# Refining a Minibinder against a PaaI Family Thioesterase

## The starting design and how it sits

The target was a PaaI family thioesterase from Halobacillus, shown here as a sequence that may be one domain of the protein. Enzymes of this family typically cleave coenzyme A thioesters.

Target sequence: MRSSSSFFAHIGFNKQIDENGRLVLNLPITKELLTETGDIPTGLFSTMLDIIIGSTIAEEVQQSTSTLSLNLHYFNLKNLGPYTSTASITYRDNKIITGEGIIRNTHGEIAAKAAGTFKILSPATEGR

The binder was a minibinder of 71 residues.

Starting design: GNEDEKEIAETFQLLLKAVKEDDEEEAFKPLLKWVYAIDKYVKKNNLKEFTLDMSGVSDEDQILLRSYFGY

The complex structures were predicted, and whether a change helped or hurt was likewise computed from the modelled interfaces; nothing was measured.

Three parts of the binder met the target. Helix 2 carried A27, F28 and L31 against the target's F7, and V35 against its P41, G43 and L44. Near the start of that helix, E24 formed a salt bridge with the target's R2 and a hydrogen bond to its S6. Strand 1 ran beside a target strand, with backbone-to-backbone hydrogen bonds joining F50 to L72 and L52 to L70. Helix 3 placed D59, Q62 and R66 near the target's polar residues S66, T67 and K119, while F69, near its end, rested on T47 and I51. In the closing loop, Y71 hydrogen-bonded to the target's D50.

Each round below introduced one or two substitutions into the parent sequence, meaning the best design up to that point.

## Round 1: R66K

R66 lay in helix 3, where its side chain hydrogen-bonded to the target's T65 and T67 and to the backbone of T65. The substitution exchanged one long, positively charged side chain for another.

Introduced into the parent sequence, R66K was predicted to produce a gain in binding to the target, and it was carried forward. K66 kept the hydrogen bond to T67 and rested against T65, but the bond to the backbone of T65 was gone. Positive charge was preserved, yet the contacts alone do not explain the improvement.

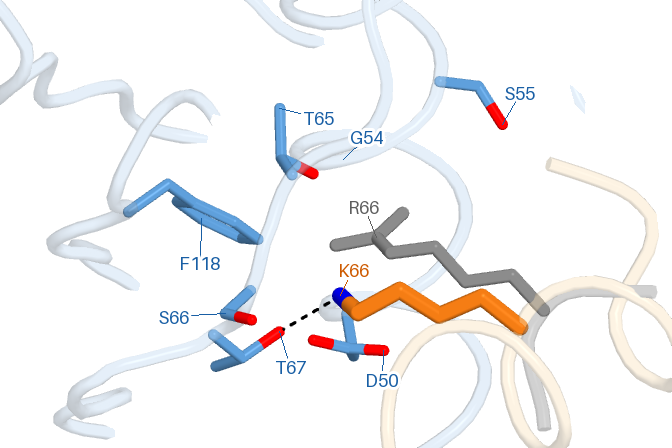
Close-up of R66K, with the old side chain in gray, the new one in orange and target residues including D50, T65 and T67 in blue. The close-ups each come from a single predicted structure, whose polar contacts are dashed; the text counts only contacts that most of the models share.

## Round 2: F50I

F50 sat in strand 1. Its backbone paired with that of the target's L72, and its ring lay against the target's Y74. Isoleucine is also hydrophobic, but it is not aromatic.

In this model, F50I appeared to leave the binder worse at binding the target, so F50 was retained. The backbone pairing survived, and I50 touched both L72 and Y74. Since contact was not lost, the likelier cost was the aromatic ring beside Y74, though this is an inference.

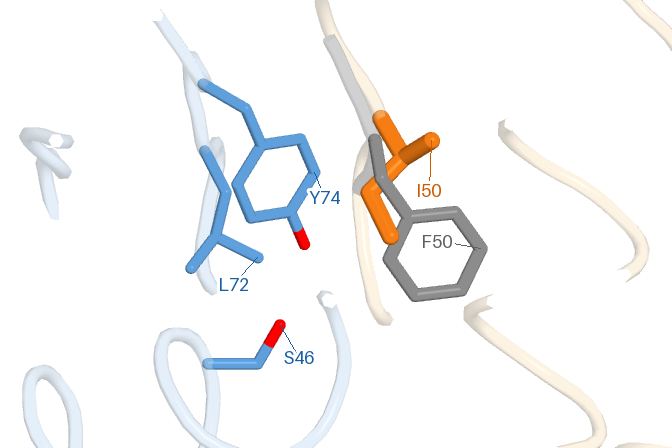
Close-up of F50I beside the target's S46, L72 and Y74.

## Round 3: F69L

F69, near the end of helix 3, filled a hydrophobic patch formed by the target's F7, T47 and I51. Leucine offered a smaller side chain without a ring.

For the variant carrying F69L, the computed outcome was a binder likely much looser than the parent, and the substitution was dropped. L69 still met F7 and I51 but no longer reached T47. Elsewhere, F28 lost its contacts with the target's E32 and L33. The smaller side chain probably filled the patch less completely.

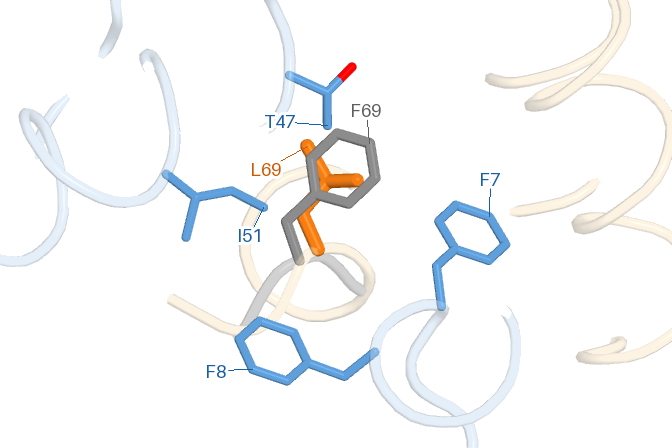
Close-up of F69L among the target's F7, F8, T47 and I51.

## Round 4: L32N

L32, in helix 2, lay at the margin of the interface, making only slight contact with the target's E32 and L33. Asparagine replaced a greasy side chain with a polar one.

When L32N was introduced into the parent sequence, predicted binding to the target declined sharply, and L32 stayed. N32 made no steady contact with the target, and the neighboring Y36 lost its hydrogen bond to the backbone of L33. A polar side chain may suit this position poorly, but such slight original contacts do not account for so large a drop.

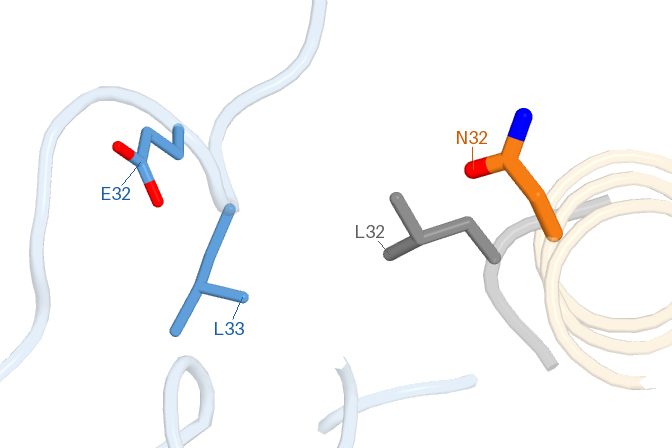
Close-up of L32N near the target's E32 and L33.

## Round 5: K48H and L52M

Two substitutions were made together. K48, in the loop before strand 1, met the target only through a backbone-to-backbone hydrogen bond with Y74. L52, within the strand, had the same kind of bond with L70 and also rested its side chain on that residue.

Introduced into the parent sequence, the pair was predicted to produce no net change in binding to the target, and it was not adopted. H48 and M52 reproduced every contact of the residues they replaced. Methionine is hydrophobic, like leucine, which plausibly helped it fit against L70.

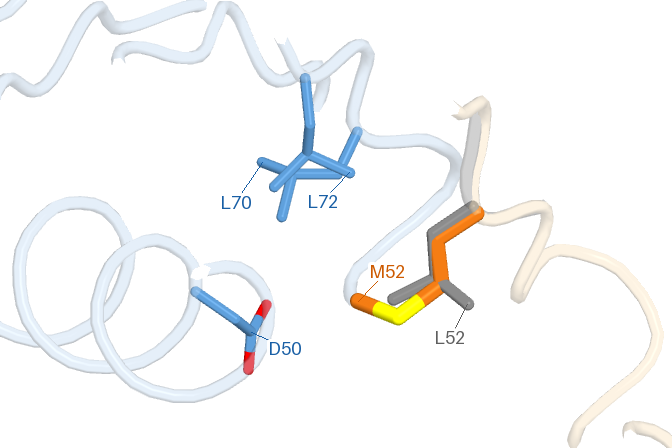
Close-up of L52M beside the target's D50, L70 and L72.

## Round 6: S55K

S55 followed strand 1, and its backbone hydrogen-bonded to the backbone of the target's L68. Lysine brought a much longer, charged side chain.

In this model, S55K appeared to leave the binder no better or worse at binding the target, so the parent was unchanged. The backbone bond remained, and K55 added contact with L68, while E49 lost a hydrogen bond to the target's H73. The backbone bond, which does not depend on the side chain, probably mattered most here.

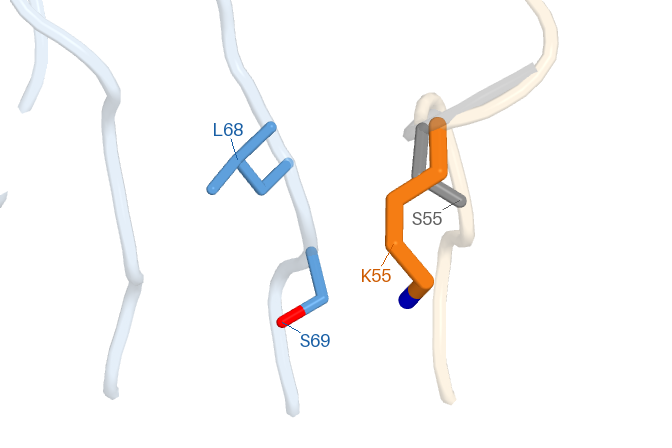
Close-up of S55K beside the target's L68 and S69.

## Round 7: E24L

E24, early in helix 2, hydrogen-bonded to the target's S6 and rested against S6 and F7. Leucine gave up the negative charge for a hydrophobic side chain.

For E24L, the computed outcome was a binder likely looser than the parent, and E24 was kept. L24 still touched S6 and F7, but the hydrogen bond disappeared, as did contacts between F28 and the target's E32 and L33. The loss of a polar partner for S6 is a reasonable explanation.

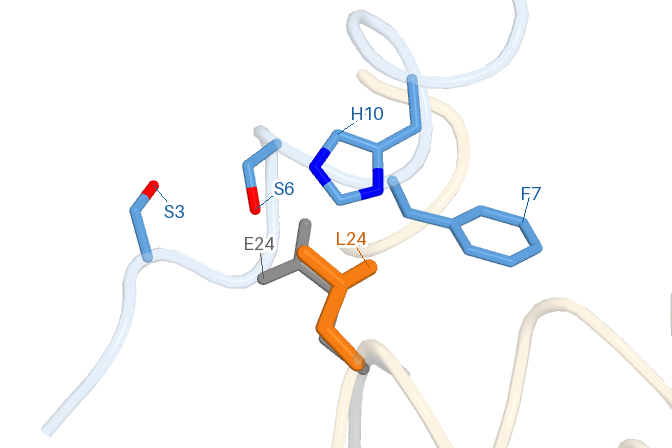
Close-up of E24L near the target's S3, S6, F7 and H10.

## Round 8: L52V and Y71M

L52 again paired with the target's L70 through its backbone and covered it with its side chain. Y71, in the closing loop, hydrogen-bonded to D50, both side chain and backbone, and lay against D50, I51, G54 and S55. Both residues were changed at once, to valine and methionine.

When the pair was introduced into the parent sequence, predicted binding to the target fell steeply, and neither change was carried forward. V52 kept only the backbone bond. M71 touched I51 and G54 but had no hydrogen bond to D50. Lost side-chain contact at either position could have contributed; the round cannot separate them.

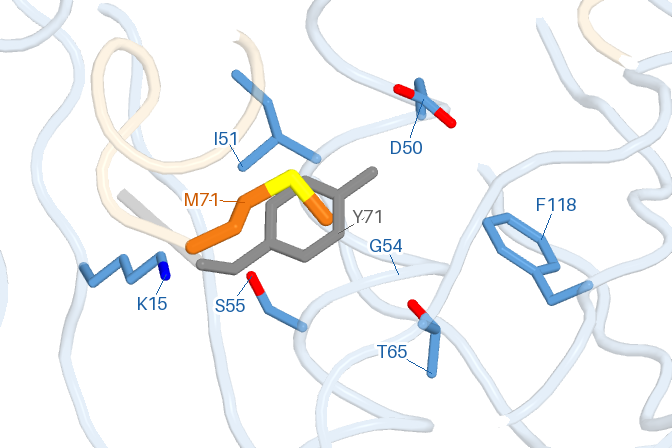
Close-up of Y71M near target residues including D50, I51, G54 and S55.

## Round 9: M54Y and K66V

M54, in the loop after strand 1, touched the target's T67 and shared a backbone-to-backbone hydrogen bond with L68. K66, inherited from the first round, rested on T65 and hydrogen-bonded to T67. The paired substitutions gave tyrosine and valine.

Introduced into the parent sequence, the pair was predicted to produce a large loss in binding to the target, and both original residues were retained. Y54 kept its neighbor's contacts and added L68. V66 touched only S66 and had no hydrogen bond. Valine's lack of charge and polarity is the more visible deficit, but the tyrosine cannot be cleared of blame.

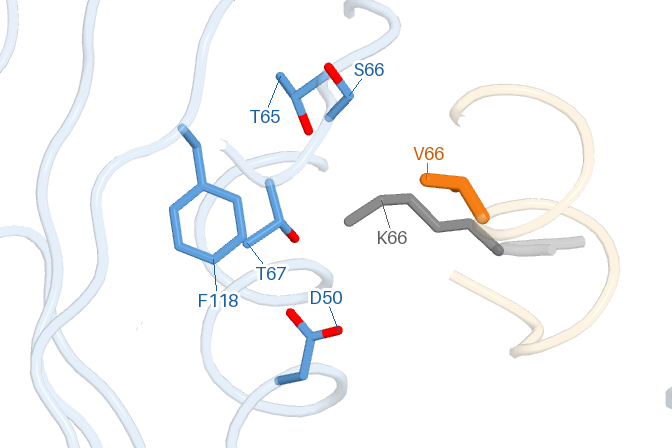
Close-up of K66V near target residues including D50, T65, S66 and T67.

## Round 10: V35W

V35 was in the middle of helix 2, against the target's P41, G43 and L44. Tryptophan is far larger, and it pairs an aromatic surface with a group able to form hydrogen bonds.

In this model, V35W appeared to leave the binder better at binding the target, and it joined the parent sequence. W35 kept all three contacts, reached T47 as well, and hydrogen-bonded to T47 and to the backbone of G43. The added size and polar group probably let one residue do more at this surface.

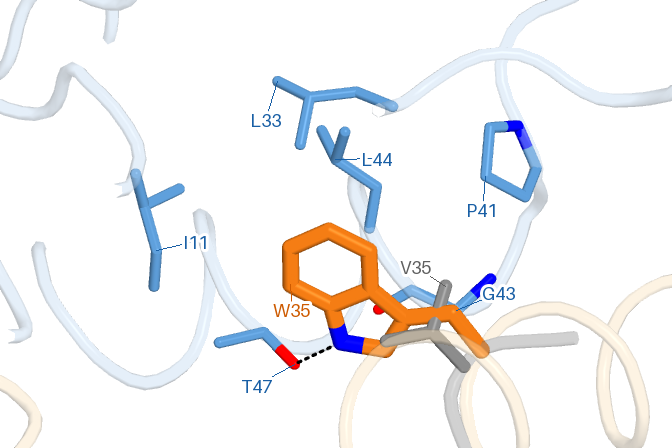
Close-up of V35W among the target's I11, L33, P41, G43, L44 and T47.

## Round 11: E24I

Position 24 was revisited, with E24 still hydrogen-bonded to the target's S6 and resting on S6 and F7. Isoleucine, like leucine before it, is uncharged and hydrophobic.

For E24I, the computed outcome was a binder likely looser than the parent, so glutamate remained. I24 made only slight contacts with S3, S4, S5 and F7, and Y71 lost a backbone hydrogen bond to the target's R2. As with leucine, the missing hydrogen bond to S6 offers a plausible reason.

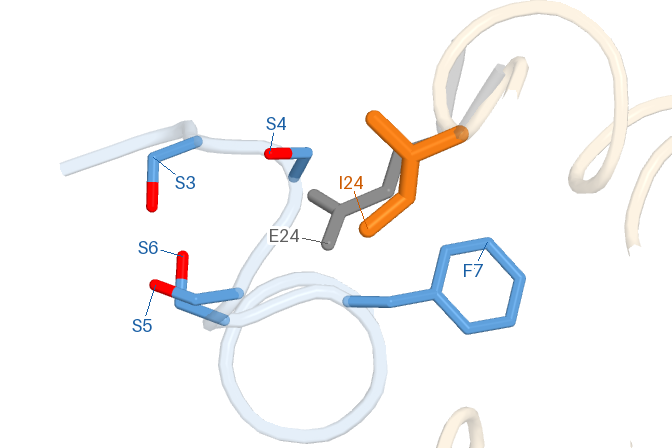
Close-up of E24I near the target's S3, S4, S5, S6 and F7.

## Round 12: Q62N

Q62, in helix 3, rested on the target's S66 and T67, and its side chain hydrogen-bonded to the backbone of T67. Asparagine carries the same amide group on a shorter side chain.

When Q62N was introduced into the parent sequence, predicted binding to the target declined, and Q62 was kept. N62 preserved the hydrogen bond and the contact with S66, but lost the side-chain contact with T67. The shorter reach probably cost some of the fit.

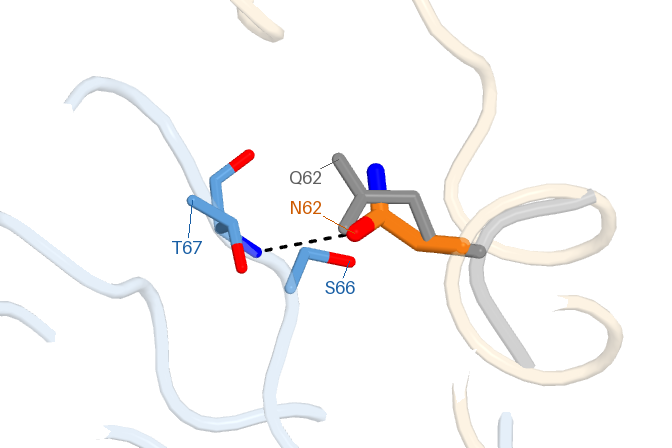
Close-up of Q62N beside the target's S66 and T67.

## Round 13: E49S and Y71Q

E49, at the start of strand 1, lay against the target's H73. Y71 hydrogen-bonded to D50, touched D50, I51, G54 and S55, and used its own backbone to bond with R2. Serine and glutamine replaced them together.

Introduced into the parent sequence, the pair was predicted to produce a gain in binding to the target, and both changes were carried forward. S49 still met H73. Q71 gave up the tyrosine's contacts for a hydrogen bond to the backbone of S55, while K66 gained a salt bridge with D50 and contact with T65. That attraction of opposite charges may have helped, but the share owed to each substitution is unknown.

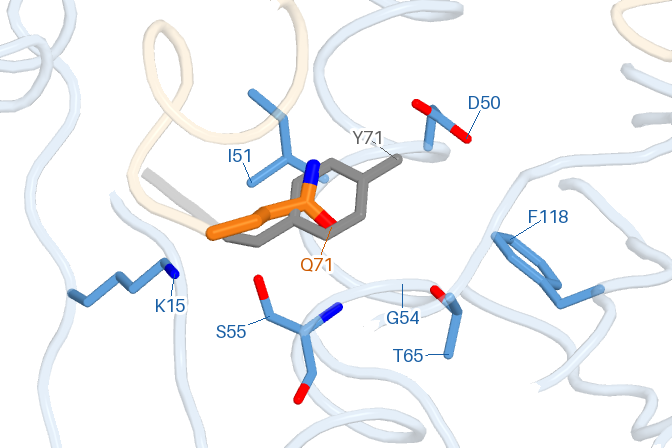
Close-up of Y71Q near target residues including D50, I51, G54 and S55.

## Round 14: W35M and S67P

W35 now covered the target's P41, G43, L44 and T47, with hydrogen bonds to T47 and the backbone of G43. S67, in helix 3, made only a slight contact with S5. Methionine and proline were introduced together.

In this model, the pair appeared to leave the binder much worse at binding the target, and the parent stood. M35 kept G43, L44 and T47 but lost P41 and both hydrogen bonds; P67 had no steady contact. Methionine cannot replace tryptophan's polar group, and proline often disturbs helices, so either change could be responsible.

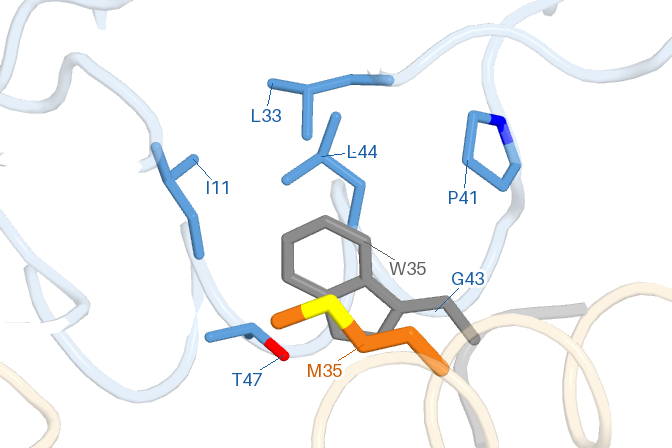
Close-up of W35M among the target's I11, L33, P41, G43, L44 and T47.

## Round 15: I63V

I63, in helix 3, rested on the target's L121. Valine is a slightly smaller hydrophobic residue.

For I63V, the computed outcome was a binder likely on par with the parent, and isoleucine was retained. V63 made only slight contact with S64 and L121, while E24 gained a hydrogen bond to the backbone of F7. The contact with L121 may therefore have contributed little.

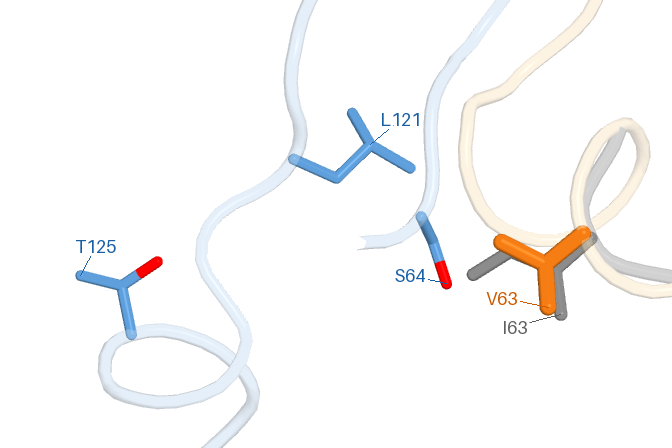
Close-up of I63V near the target's S64, L121 and T125.

## Round 16: Y36L

Y36, in helix 2, touched the target's L34 and P41, and its side chain hydrogen-bonded to the backbone of L34. Leucine could not make that bond.

When Y36L was introduced into the parent sequence, predicted binding to the target held steady, and Y36 stayed. L36 contacted T35 instead. The tyrosine's hydrogen bond was apparently not essential.

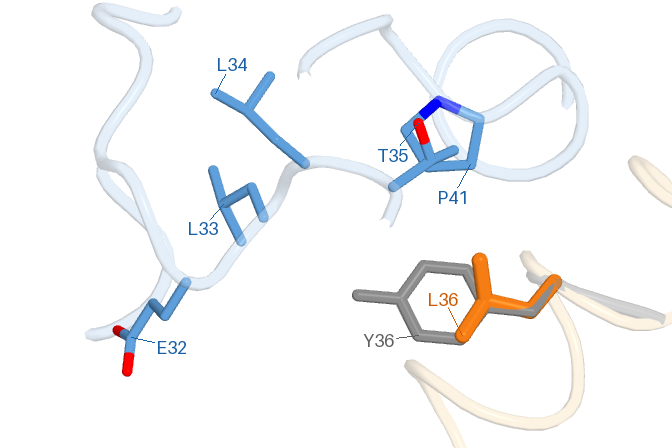
Close-up of Y36L near the target's E32, L33, L34, T35 and P41.

## Round 17: Y36N and I63H

Two positions from the preceding rounds were changed together: Y36, on L34 and P41, and I63, on L121. Both substitutions brought in more polar side chains.

Introduced into the parent sequence, the pair was predicted to produce no net change in binding to the target, and it was not adopted. N36 grazed T35 and P41, and H63 grazed S64. W35 gained a backbone-to-backbone hydrogen bond with G43, but K66 lost contact with T65. Both positions again looked tolerant, although offsetting effects cannot be excluded.

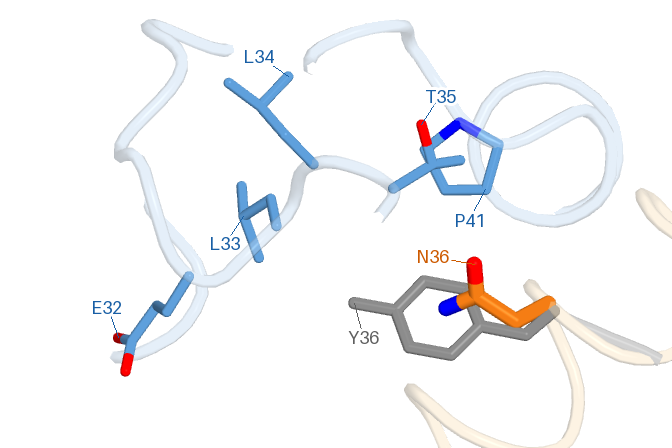
Close-up of Y36N near the target's E32, L33, L34, T35 and P41.

## Round 18: L32I

L32 now rested on the target's L33. Isoleucine kept the hydrophobic character and changed only the shape.

In this model, L32I appeared to leave the binder no better or worse at binding the target, and leucine remained. I32 made slight contact with E32 and L33. Unlike asparagine, isoleucine is hydrophobic, which may be why it was tolerated.

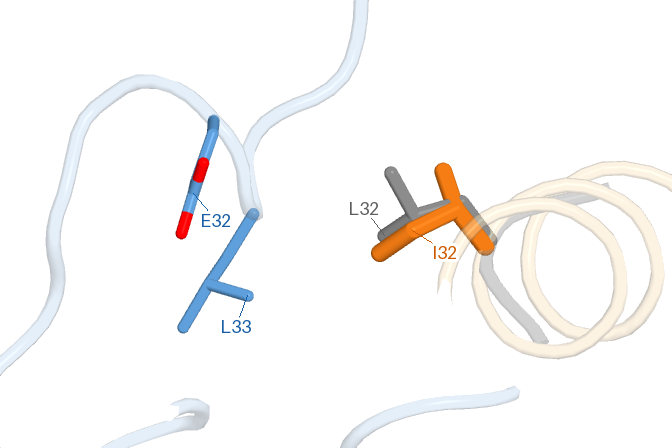
Close-up of L32I beside the target's E32 and L33.

## Round 19: L31G and D53E

L31, in helix 2, lay against the target's F7 and I11. D53, in strand 1, made slight contact with L68. Glycine and glutamate replaced them together.

For this pair, the computed outcome was a binder likely looser than the parent, and neither change was kept. G31 scarcely met F7, while E53 made slight contacts with L68 and S69. W35 picked up F7 and I11 but lost P41. Glycine has no side chain to cover a hydrophobic surface, which probably explains much of the loss, though D53E was not tested alone.

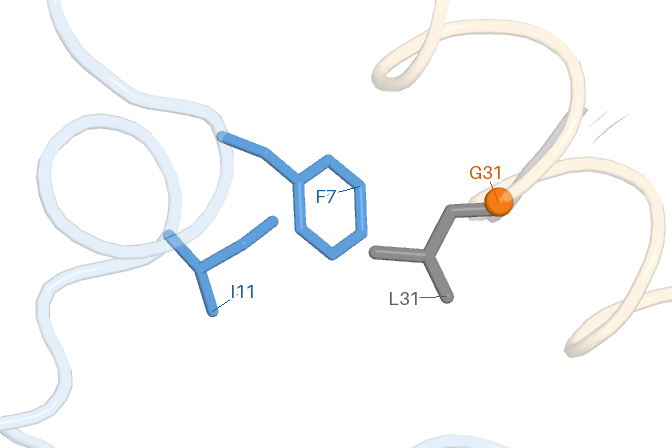
Close-up of L31G beside the target's F7 and I11.

## The final design

The best design overall was the parent left by round 13, carrying V35W, E49S, R66K and Y71Q. Its predicted binding was far better than that of the starting design, and its modelled interface was a confident one.

Final design: GNEDEKEIAETFQLLLKAVKEDDEEEAFKPLLKWWYAIDKYVKKNNLKSFTLDMSGVSDEDQILLKSYFGQ

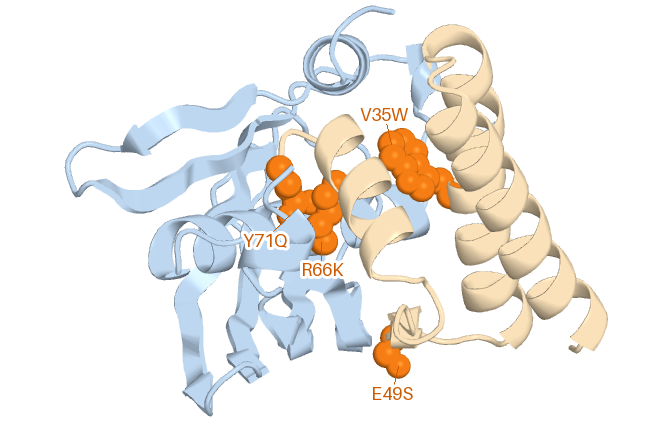
The whole final complex, with the target in pale blue, the binder in pale orange and the side chains that differ from the start as orange spheres.

## What this target wants from a binder

The predictions favor a broad hydrophobic face on helix 2. Position 35 wants a large aromatic side chain that can also form hydrogen bonds, as tryptophan does near P41, G43, L44 and T47. Position 31 probably needs hydrophobic bulk against F7 and I11, and position 32 accepts leucine or isoleucine but not asparagine. At position 24, glutamate is favored beside S6; both hydrophobic replacements were predicted to weaken binding.

On strand 1, the predictions favor phenylalanine at position 50, beside Y74. A hydrophobic residue long enough to cover L70 seems sensible at position 52, though only paired changes were tried there.

On helix 3, phenylalanine at position 69 is strongly favored for the patch around F7, T47 and I51, and glutamine at position 62 over its shorter relative. Position 66 favors lysine, which can serve T67 and D50; valine there came with a large predicted loss, but alongside another change. Glutamine at position 71 is compatible with the best design, its own share of the gain unresolved.

Positions 36, 55 and 63 appear forgiving, and so offer room for other design goals. What the predictions advise against is trimming the hydrophobic side chains that cover the target, or placing greasy residues where a polar partner waits.